# A nanobody against a cadherin domain of protocadherin gamma-B6

The nanobody covers a surface of human protocadherin gamma-B6 that runs from the first strands of a cadherin domain, across the loop joining them, to the domain's C-terminal end. Small hydrophobic side chains lie here among acidic ones and exposed backbone. All structures and binding outcomes below are predictions from modeled complexes, not measurements.

Target sequence: EPIRYSIPEELAKGSVVGNLAKDLGLSVLDVSARKLRVSAEKLHFSVDAESGDLLVKNRIDREQICKERRRCELQLEAVVENPLNIFHVIVVIEDVNDHAPQF

Starting nanobody: EVQLVESGGGLVQAGGSLRLSCAASGFTVSTAVSYWYRQAPGKEREWVAAIDYRGKLNYADSVKGRFTISRDNSKNTVYLQMNSLKPEDTAVYYCNVLVMGRGGNNKMYWGQGTQVTVSS

Structure prediction before any mutation:
């Protein structure tokens, strides 16, 4: 089953999405030793080499990425070596304006 | 279950200060990622500040140097200290949290907001 994270849109660079290493059952030592990383094709996210956290790499603008779609899901692959394993990760980007008051 | 209650808003003169509080229940703020957002009349809601579970802080450029996000784990509360307030800071301020779940199943929650009005 893919790992799923939800985050609000418009988060700044460096904002935490989740602890990817922990959710994959990897220790912080494994992050460096097994070169835990996410696919380059989705350059909105990176992995913190010390903690194994999945971080926002570039400010998330839901309207540019998903346009007018109701569900904004980005699919990533997390990759480790020794041995090679590939994990599927989904990041859901929530529209913060869907929670605006109705009055 | 999870509840977020903002307080501390009000009317203040330009150049003044306010401290907003987001009192949390149903989860522990020290293990979550907390945000402040704001929404001015007729505008979209915008991100203001964040504090993550390791204590790392982030701010929008428009508030850097004037606003400080913090938390008090003993009171399970997140704060936004707002100094040097400007009329442009007039908005409803919302607390937003990302509660970390097992295996990456995190959940996002919003408070009801607190009004901040800065008069010139």
């Amino acid at each position: 089953e893919p790992i799923r994270y939800s985050i609000p849109e418009e988060l700044a660079k460096g904002s935490v999405v989740g602890n990817l290493a922990k959710d994959l059952g990897l220790s912080v030592l494994d992050v460096s030793a097994r070169k835990l990383r996410v696919s380059a094709e989705k350059l909105h996210f990176s992995v913190d080499a010390e903690s194994g956290d999945l971080l926002v790499k570039n400010r998330i603008d839901r309207e540019q990425i998903c346009k007018e779609r109701r569900r904004c899901e980005l699919q990533l692959e997390a990759v480790v070596e020794n041995p090679l394993n590939i994990f599927h990760v989904i990041v859901v980007i929530e529209d913060v304006n869907d929670h605006a008051p109705q009055f | 279950e999870v509840q977020l209650v903002e307080s501390g808003g009000g009317l203040v003169q330009a150049g003044g200060s306010l401290r907003l509080s987001c009192a949390a229940s149903g989860f522990t703020v020290s293990t979550a990622v907390s945000y402040w957002y704001r929404q001015a009349p007729g505008k979209e809601r915008e991100w203001v500040a964040a504090i993550d579970y390791r204590g790392k802080l982030n701010y929008a450029d428009s508030v850097k140097g004037r606003f400080t996000i913090s938390r008090d784990n003993s009171k399970n509360t997140v704060y936004l200290q707002m100094n040097s307030l400007k009329p442009e800071d007039t908005a409803v301020y919302y607390c937003n949290v990302l509660v970390m779940g097992r295996g990456g199943n995190n959940k996002m929650y919003w408070g009801q907001g607190t009004q901040v009005t800065v008069s010139s």

Residues are numbered sequentially along each chain, without an antibody numbering scheme. Of the binder's three variable loops, CDR1 faces the target's Pro8, Leu11 and Val16, CDR2 reaches Val16 and Asp53, and CDR3 lies along the first strand and beside Asp23. The framework covers the target's Val96 to His99. Every change is made to the binder's working design, the best version so far.

## CDR2 and the target's first strand

When introduced together, tyrosine 53 to phenylalanine, arginine 54 to histidine and asparagine 58 to aspartate are predicted to impair binding severely. The binder's Tyr53 hydrogen-bonds to the target's Asp53, and Arg54 forms salt bridges with the target's Asp48 and Asp53. The variant, which has no reliable placement, gives up a hydroxyl and a positive charge while adding a negative one. That plausibly suits an acidic patch poorly, though no single change can be blamed.

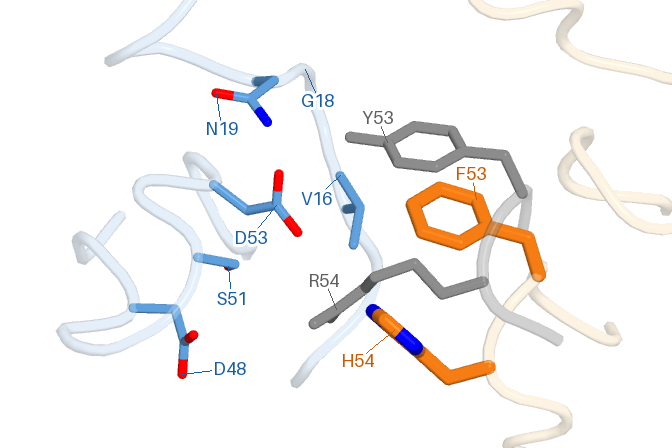
Tyrosine 53 to phenylalanine and arginine 54 to histidine near target Val16, Asp48 and Asp53, with old side chains gray, new ones orange and target residues blue. In every panel, a dashed line is a polar contact in that particular model; the text follows the consensus of the predictions, so the two can differ.

The asparagine 106 to phenylalanine variant is predicted to perform far worse than the working design. Asn106 rests against the target's Tyr5 and Ser6 and hydrogen-bonds to the backbone of Ser6 and Val17. A phenyl ring cannot make those bonds and needs more room, which may be why the model finds no convincing complex.

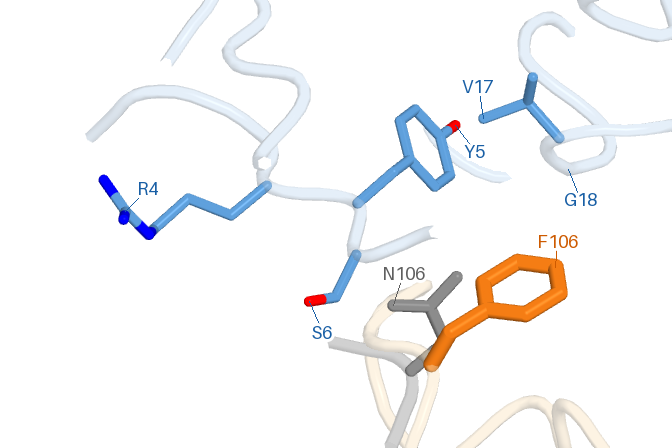
Asparagine 106 to phenylalanine beside target Tyr5, Ser6 and Val17.

## Around CDR1, Val16 and the CDR3 stem

Changing alanine 32 to serine likely leaves complex formation about the same. Neither side chain keeps in contact with the target, so the added hydroxyl has no partner there. The binder's Leu98 picks up packing against target Ser6 without evident benefit, and Ala32 stays.

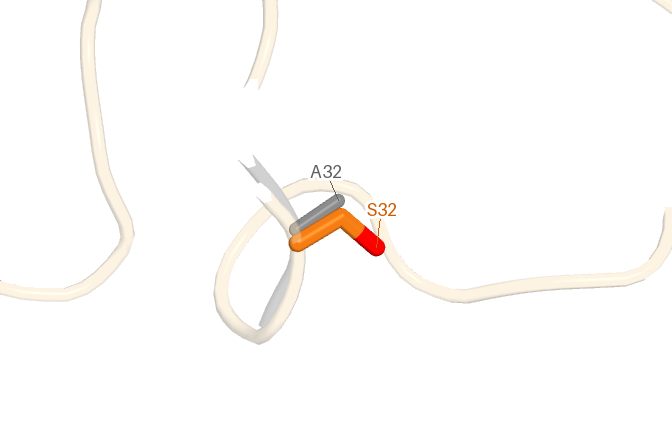
Alanine 32 to serine, with no target residue close enough to show.

For aspartate 52 to leucine, the computed result is a large loss in binding. The binder's Asp52 sits against target Val16, so leucine might seem a natural partner, yet the variant has no dependable binding mode. Packing alone does not explain this; perhaps the short carboxylate helps shape CDR2.

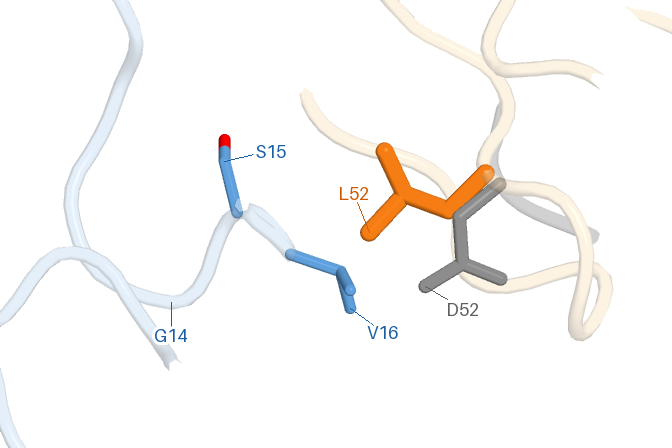
Aspartate 52 to leucine near target Gly14, Ser15 and Val16.

With lysine 107 to arginine, we'd expect binding on par with the working design. The charge is preserved, and neither residue engages the target steadily. Lys107 is retained.

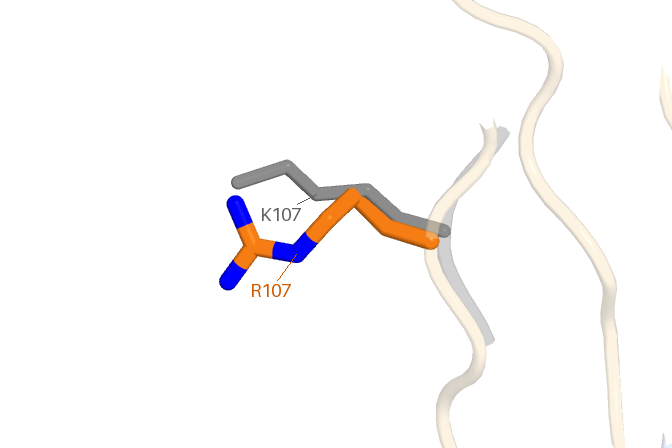
Lysine 107 to arginine, with no target residue within drawing range.

## CDR3 beside Asp23

Should glycine 103 become lysine, predicted recognition of the target improves greatly. Gly103 only grazes the target's Ile3 and Asp23, whereas Lys103 hydrogen-bonds to Asp23 through its backbone. The binder's Asn105 also pairs backbone to backbone with target Arg4, while Asn106 loses its packing on Tyr5. No salt bridge appears, so the benefit may come from settling a flexible loop against the strand. Lys103 enters the working design.

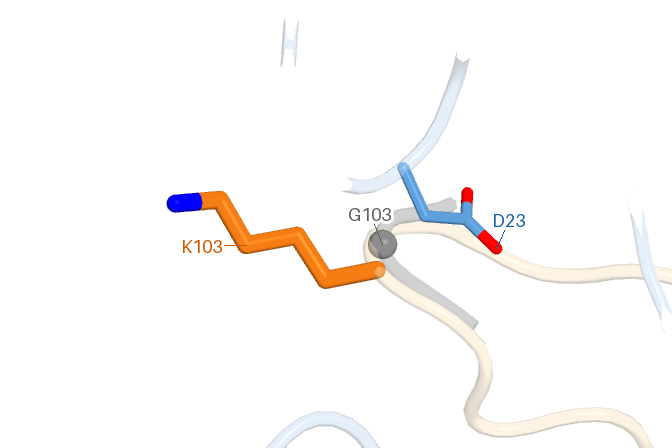
Glycine 103 to lysine next to target Asp23.

## The patches around Pro8 and Val16

In this binder, methionine 108 to leucine impairs predicted binding. Both side chains lie on the target's Ile7, Pro8 and Glu94, but their neighbors shift. The binder's Leu98 loses contact with Ile7 and Pro8, and Asn106 trades packing on Ser6 for Tyr5 and a hydrogen bond to the Val17 backbone. Branched leucine may fit these surroundings less easily than flexible methionine, which remains in place.

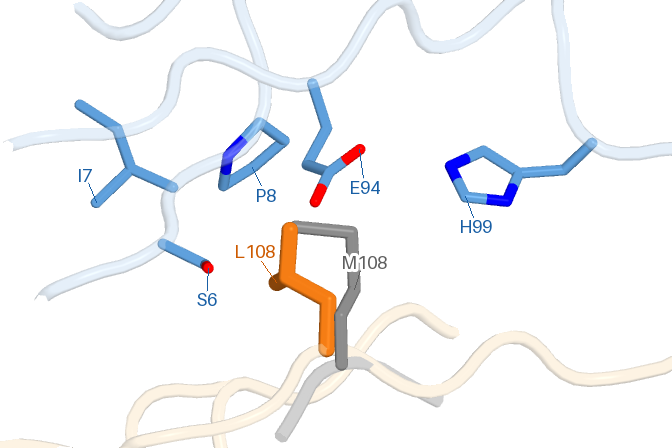
Methionine 108 to leucine over target Ile7, Pro8 and Glu94.

Against the target, the tyrosine 53 to arginine variant performs far worse in the prediction. In the working design, Tyr53 packs against target Val16 and Asp53 and hydrogen-bonds to Asp53 and the Asn19 backbone. Arginine offers a complementary charge, but the complex cannot be placed with confidence. The site seems to need a rigid ring that both packs and positions a hydroxyl.

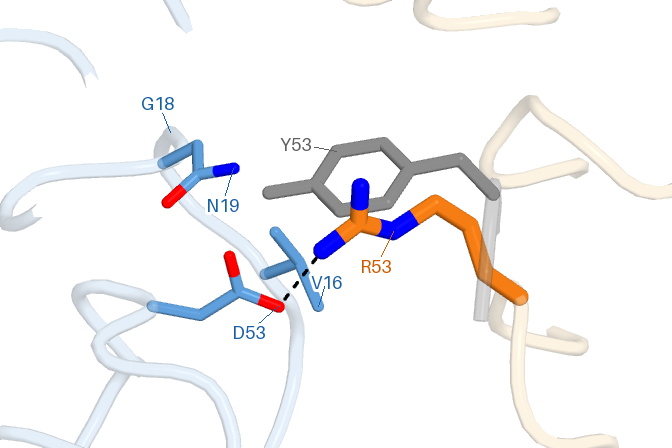
Tyrosine 53 to arginine among target Val16, Asn19 and Asp53.

Combining valine 29 to isoleucine, lysine 103 to glycine and methionine 108 to leucine likely disfavors complex formation strongly. Position 29 stays clear of the target. The bond from position 103 to target Asp23 disappears, as does Asn105's pairing with target Arg4, and Leu98 again leaves Ile7 and Pro8. The design undoes a helpful change and repeats a harmful one, which could account for the loss without involving Ile29.

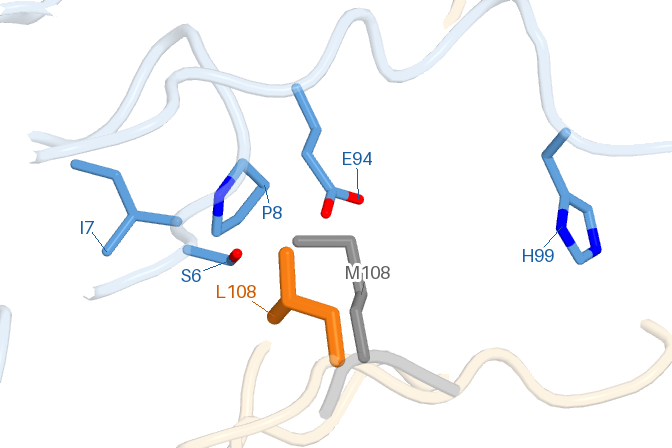
Methionine 108 to leucine, one of this design's changes, near target Ile7, Pro8 and Glu94.

For asparagine 58 to leucine, arginine 102 to leucine and methionine 108 to leucine together, the computed result is a gain in binding. Leu58 packs against target Ser15, which asparagine only brushed, and Leu102 gives up arginine's glancing contact with target Asp23. Leu108 keeps methionine's partners, with Leu98 again losing Ile7 and Pro8 and Asn106 regaining Tyr5 and the Val17 backbone. Since Leu108 alone was unfavorable, the gain presumably comes from position 58, position 102 or the combination. All three changes are carried forward.

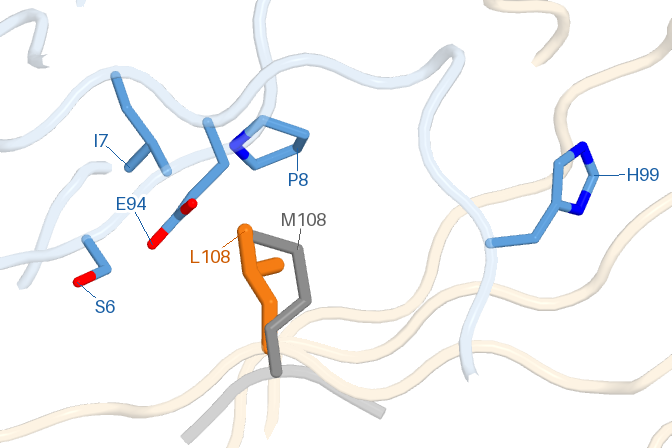
Methionine 108 to leucine in this combination, beside target Ser6, Ile7, Pro8 and Glu94.

With aspartate 52 to tyrosine, tyrosine 53 to asparagine and leucine 58 to glutamine, we'd expect much weaker binding. These binder positions cover the target's Ser15, Val16 and Asp53, and the variant finds no settled position. Moving the ring one residue along apparently cannot replace it, though the three effects are inseparable.

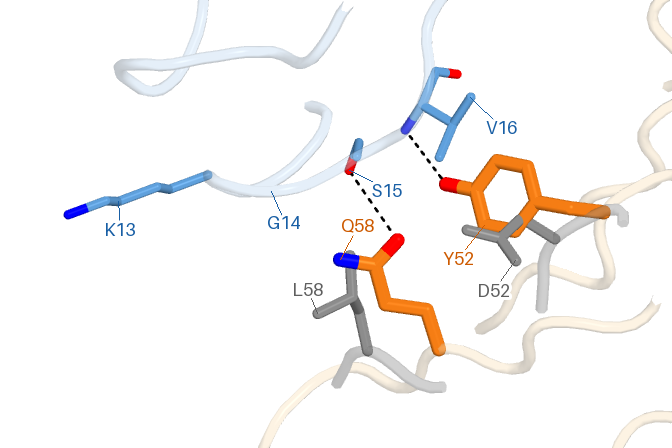
Leucine 58 to glutamine and aspartate 52 to tyrosine along target Lys13 to Val16.

## The CDR3 tip and its neighbors

If glycine 104 becomes aspartate, predicted recognition deteriorates sharply. Gly104 hydrogen-bonds through its backbone to target Asp23, whereas the variant yields no trustworthy complex. A side chain may crowd this close approach, and a carboxylate would also face a like charge.

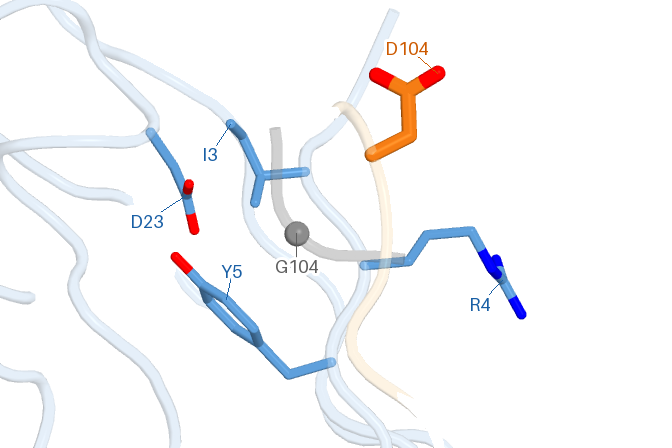
Glycine 104 to aspartate near target Ile3, Arg4, Tyr5 and Asp23.

Introducing tyrosine 35 to phenylalanine impairs modeled binding. The ring still covers the target's Pro8 and Leu11, and the binder's Leu108 even gains contact with Ser6. The contacts do not explain the loss, although the missing hydroxyl evidently matters to the prediction. Tyr35 stays.

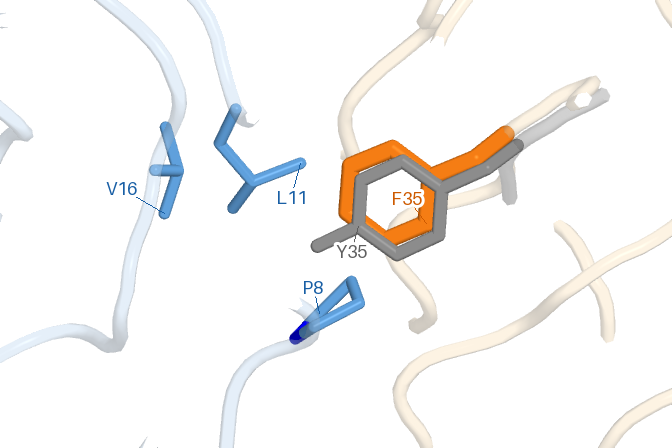
Tyrosine 35 to phenylalanine by target Pro8, Leu11 and Val16.

The glycine 101 to proline variant is predicted to perform far below the working design. Gly101 scarcely reaches target Asp23, yet replacing it leaves the binder's placement uncertain. Proline restricts the backbone and may forbid a bend that CDR3 needs.

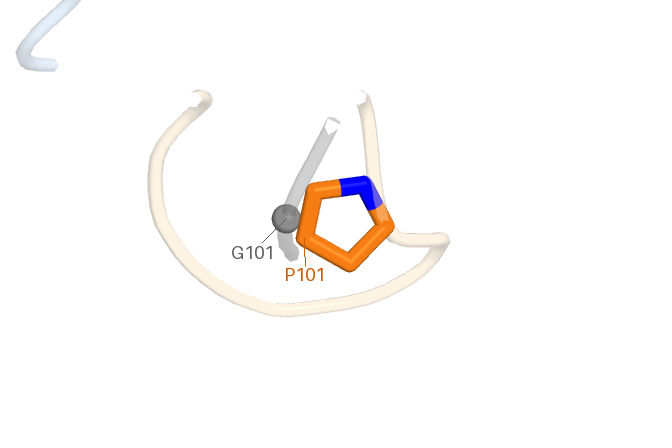
Glycine 101 to proline, with no target residue near enough to draw.

Together, tyrosine 35 to phenylalanine, glycine 104 to proline and asparagine 106 to lysine likely disfavor complex formation heavily. No credible arrangement emerges. Proline lacks the backbone NH that glycine can offer target Asp23, and lysine cannot copy asparagine's short reach to the target backbone. Phe35 is unfavorable alone, so all three may contribute.

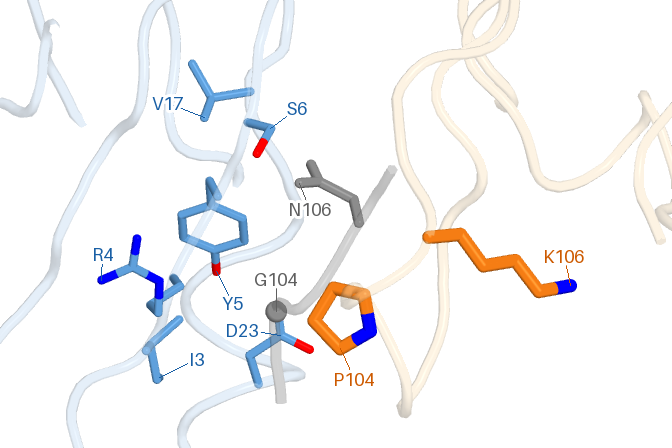
Asparagine 106 to lysine and glycine 104 to proline, overlaid on the earlier design's pose near target Ser6, Val17 and Asp23.

## The base of CDR3 and the Ser6 to Val16 surface

For leucine 98 to serine, the computed outcome is a gain in binding. Leu98 by now only skims the target's Ser6, Ile7 and Val17, and serine makes no lasting contact. Elsewhere, the binder's Trp47 gains a backbone hydrogen bond to target Glu10. Arg54 packs against target Ser51 and Asp53 but loses its salt bridge to Asp48, while Asn106 lets go of Tyr5 and Val17. Trimming an underused side chain may let the whole binder reseat. Ser98 joins the working design.

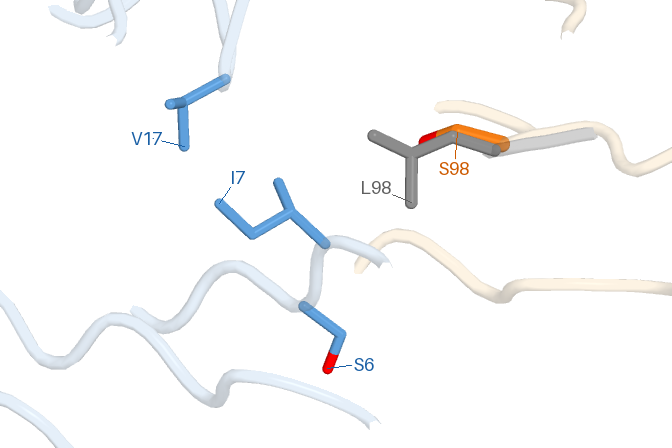
Leucine 98 to serine near target Ser6, Ile7 and Val17.

With tyrosine 35 to methionine, aspartate 52 to glutamate and asparagine 106 to serine, we'd expect far weaker binding. The variant has no well-defined docking position. It removes the ring over target Pro8 and Leu11, lengthens the acid beside Val16 and shortens the side chain bonded to the Ser6 backbone. Any of these could be responsible.

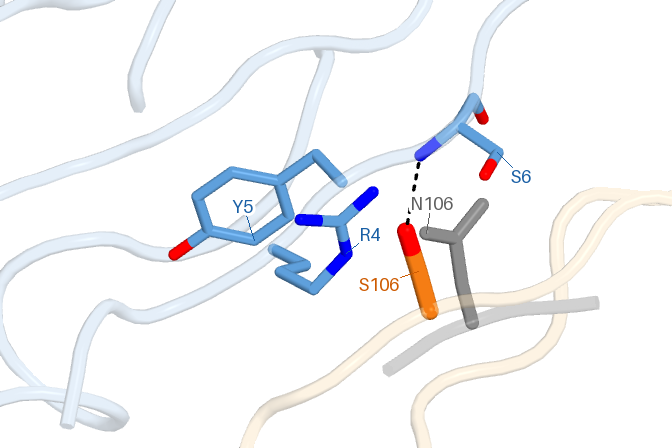
Asparagine 106 to serine beside target Arg4, Tyr5 and Ser6.

## The whole interface

The best design carries Leu58, Ser98, Leu102, Lys103 and Leu108. It is predicted to bind far better than the starting nanobody, with a confidently modeled interface.

Final sequence: EVQLVESGGGLVQAGGSLRLSCAASGFTVSTAVSYWYRQAPGKEREWVAAIDYRGKLLYADSVKGRFTISRDNSKNTVYLQMNSLKPEDTAVYYCNVSVMGLKGNNKLYWGQGTQVTVSS

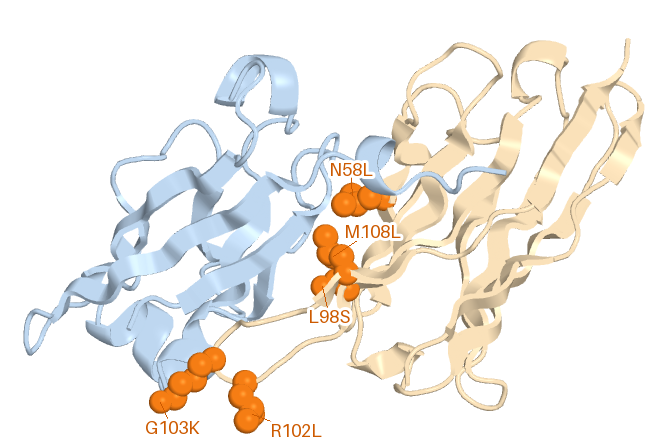
The final complex, with the target pale blue, the binder pale orange and side chains that differ from the start as orange spheres.

In CDR2, the predictions favor the short acid Asp52 beside target Val16, and Tyr53 for both packing and hydrogen bonding. Arg54 complements the target's Asp53, and Leu58 covers target Gly14 and Ser15, though neither was tested alone.

In CDR3, they favor keeping Gly101 and Gly104, with lysine at 103 and a small polar serine at 98. Asn106 supplies a compact amide for the target's Ser6 backbone. Lysine's value may lie in shaping the loop, since its own bond to target Asp23 does not persist in the final model, while those from Gly104 to Asp23 and Asn105 to Arg4 do.

Over target Pro8, the predictions favor tyrosine at 35 and a hydrophobic residue at 108, where leucine appears in an improvement only alongside other changes. The binder's Tyr37, Arg45, Trp47 and Trp110 carry the framework contacts but remain untested, as does Glu44, which lies near the like-charged target Glu63.

The changes to avoid, by these predictions, are proline in the CDR3 tip, an acid at 104, a bulky ring at 106 and the loss of either tyrosine at 35 or 53. Even a residue with little direct contact can matter when it shapes the loop that meets the target.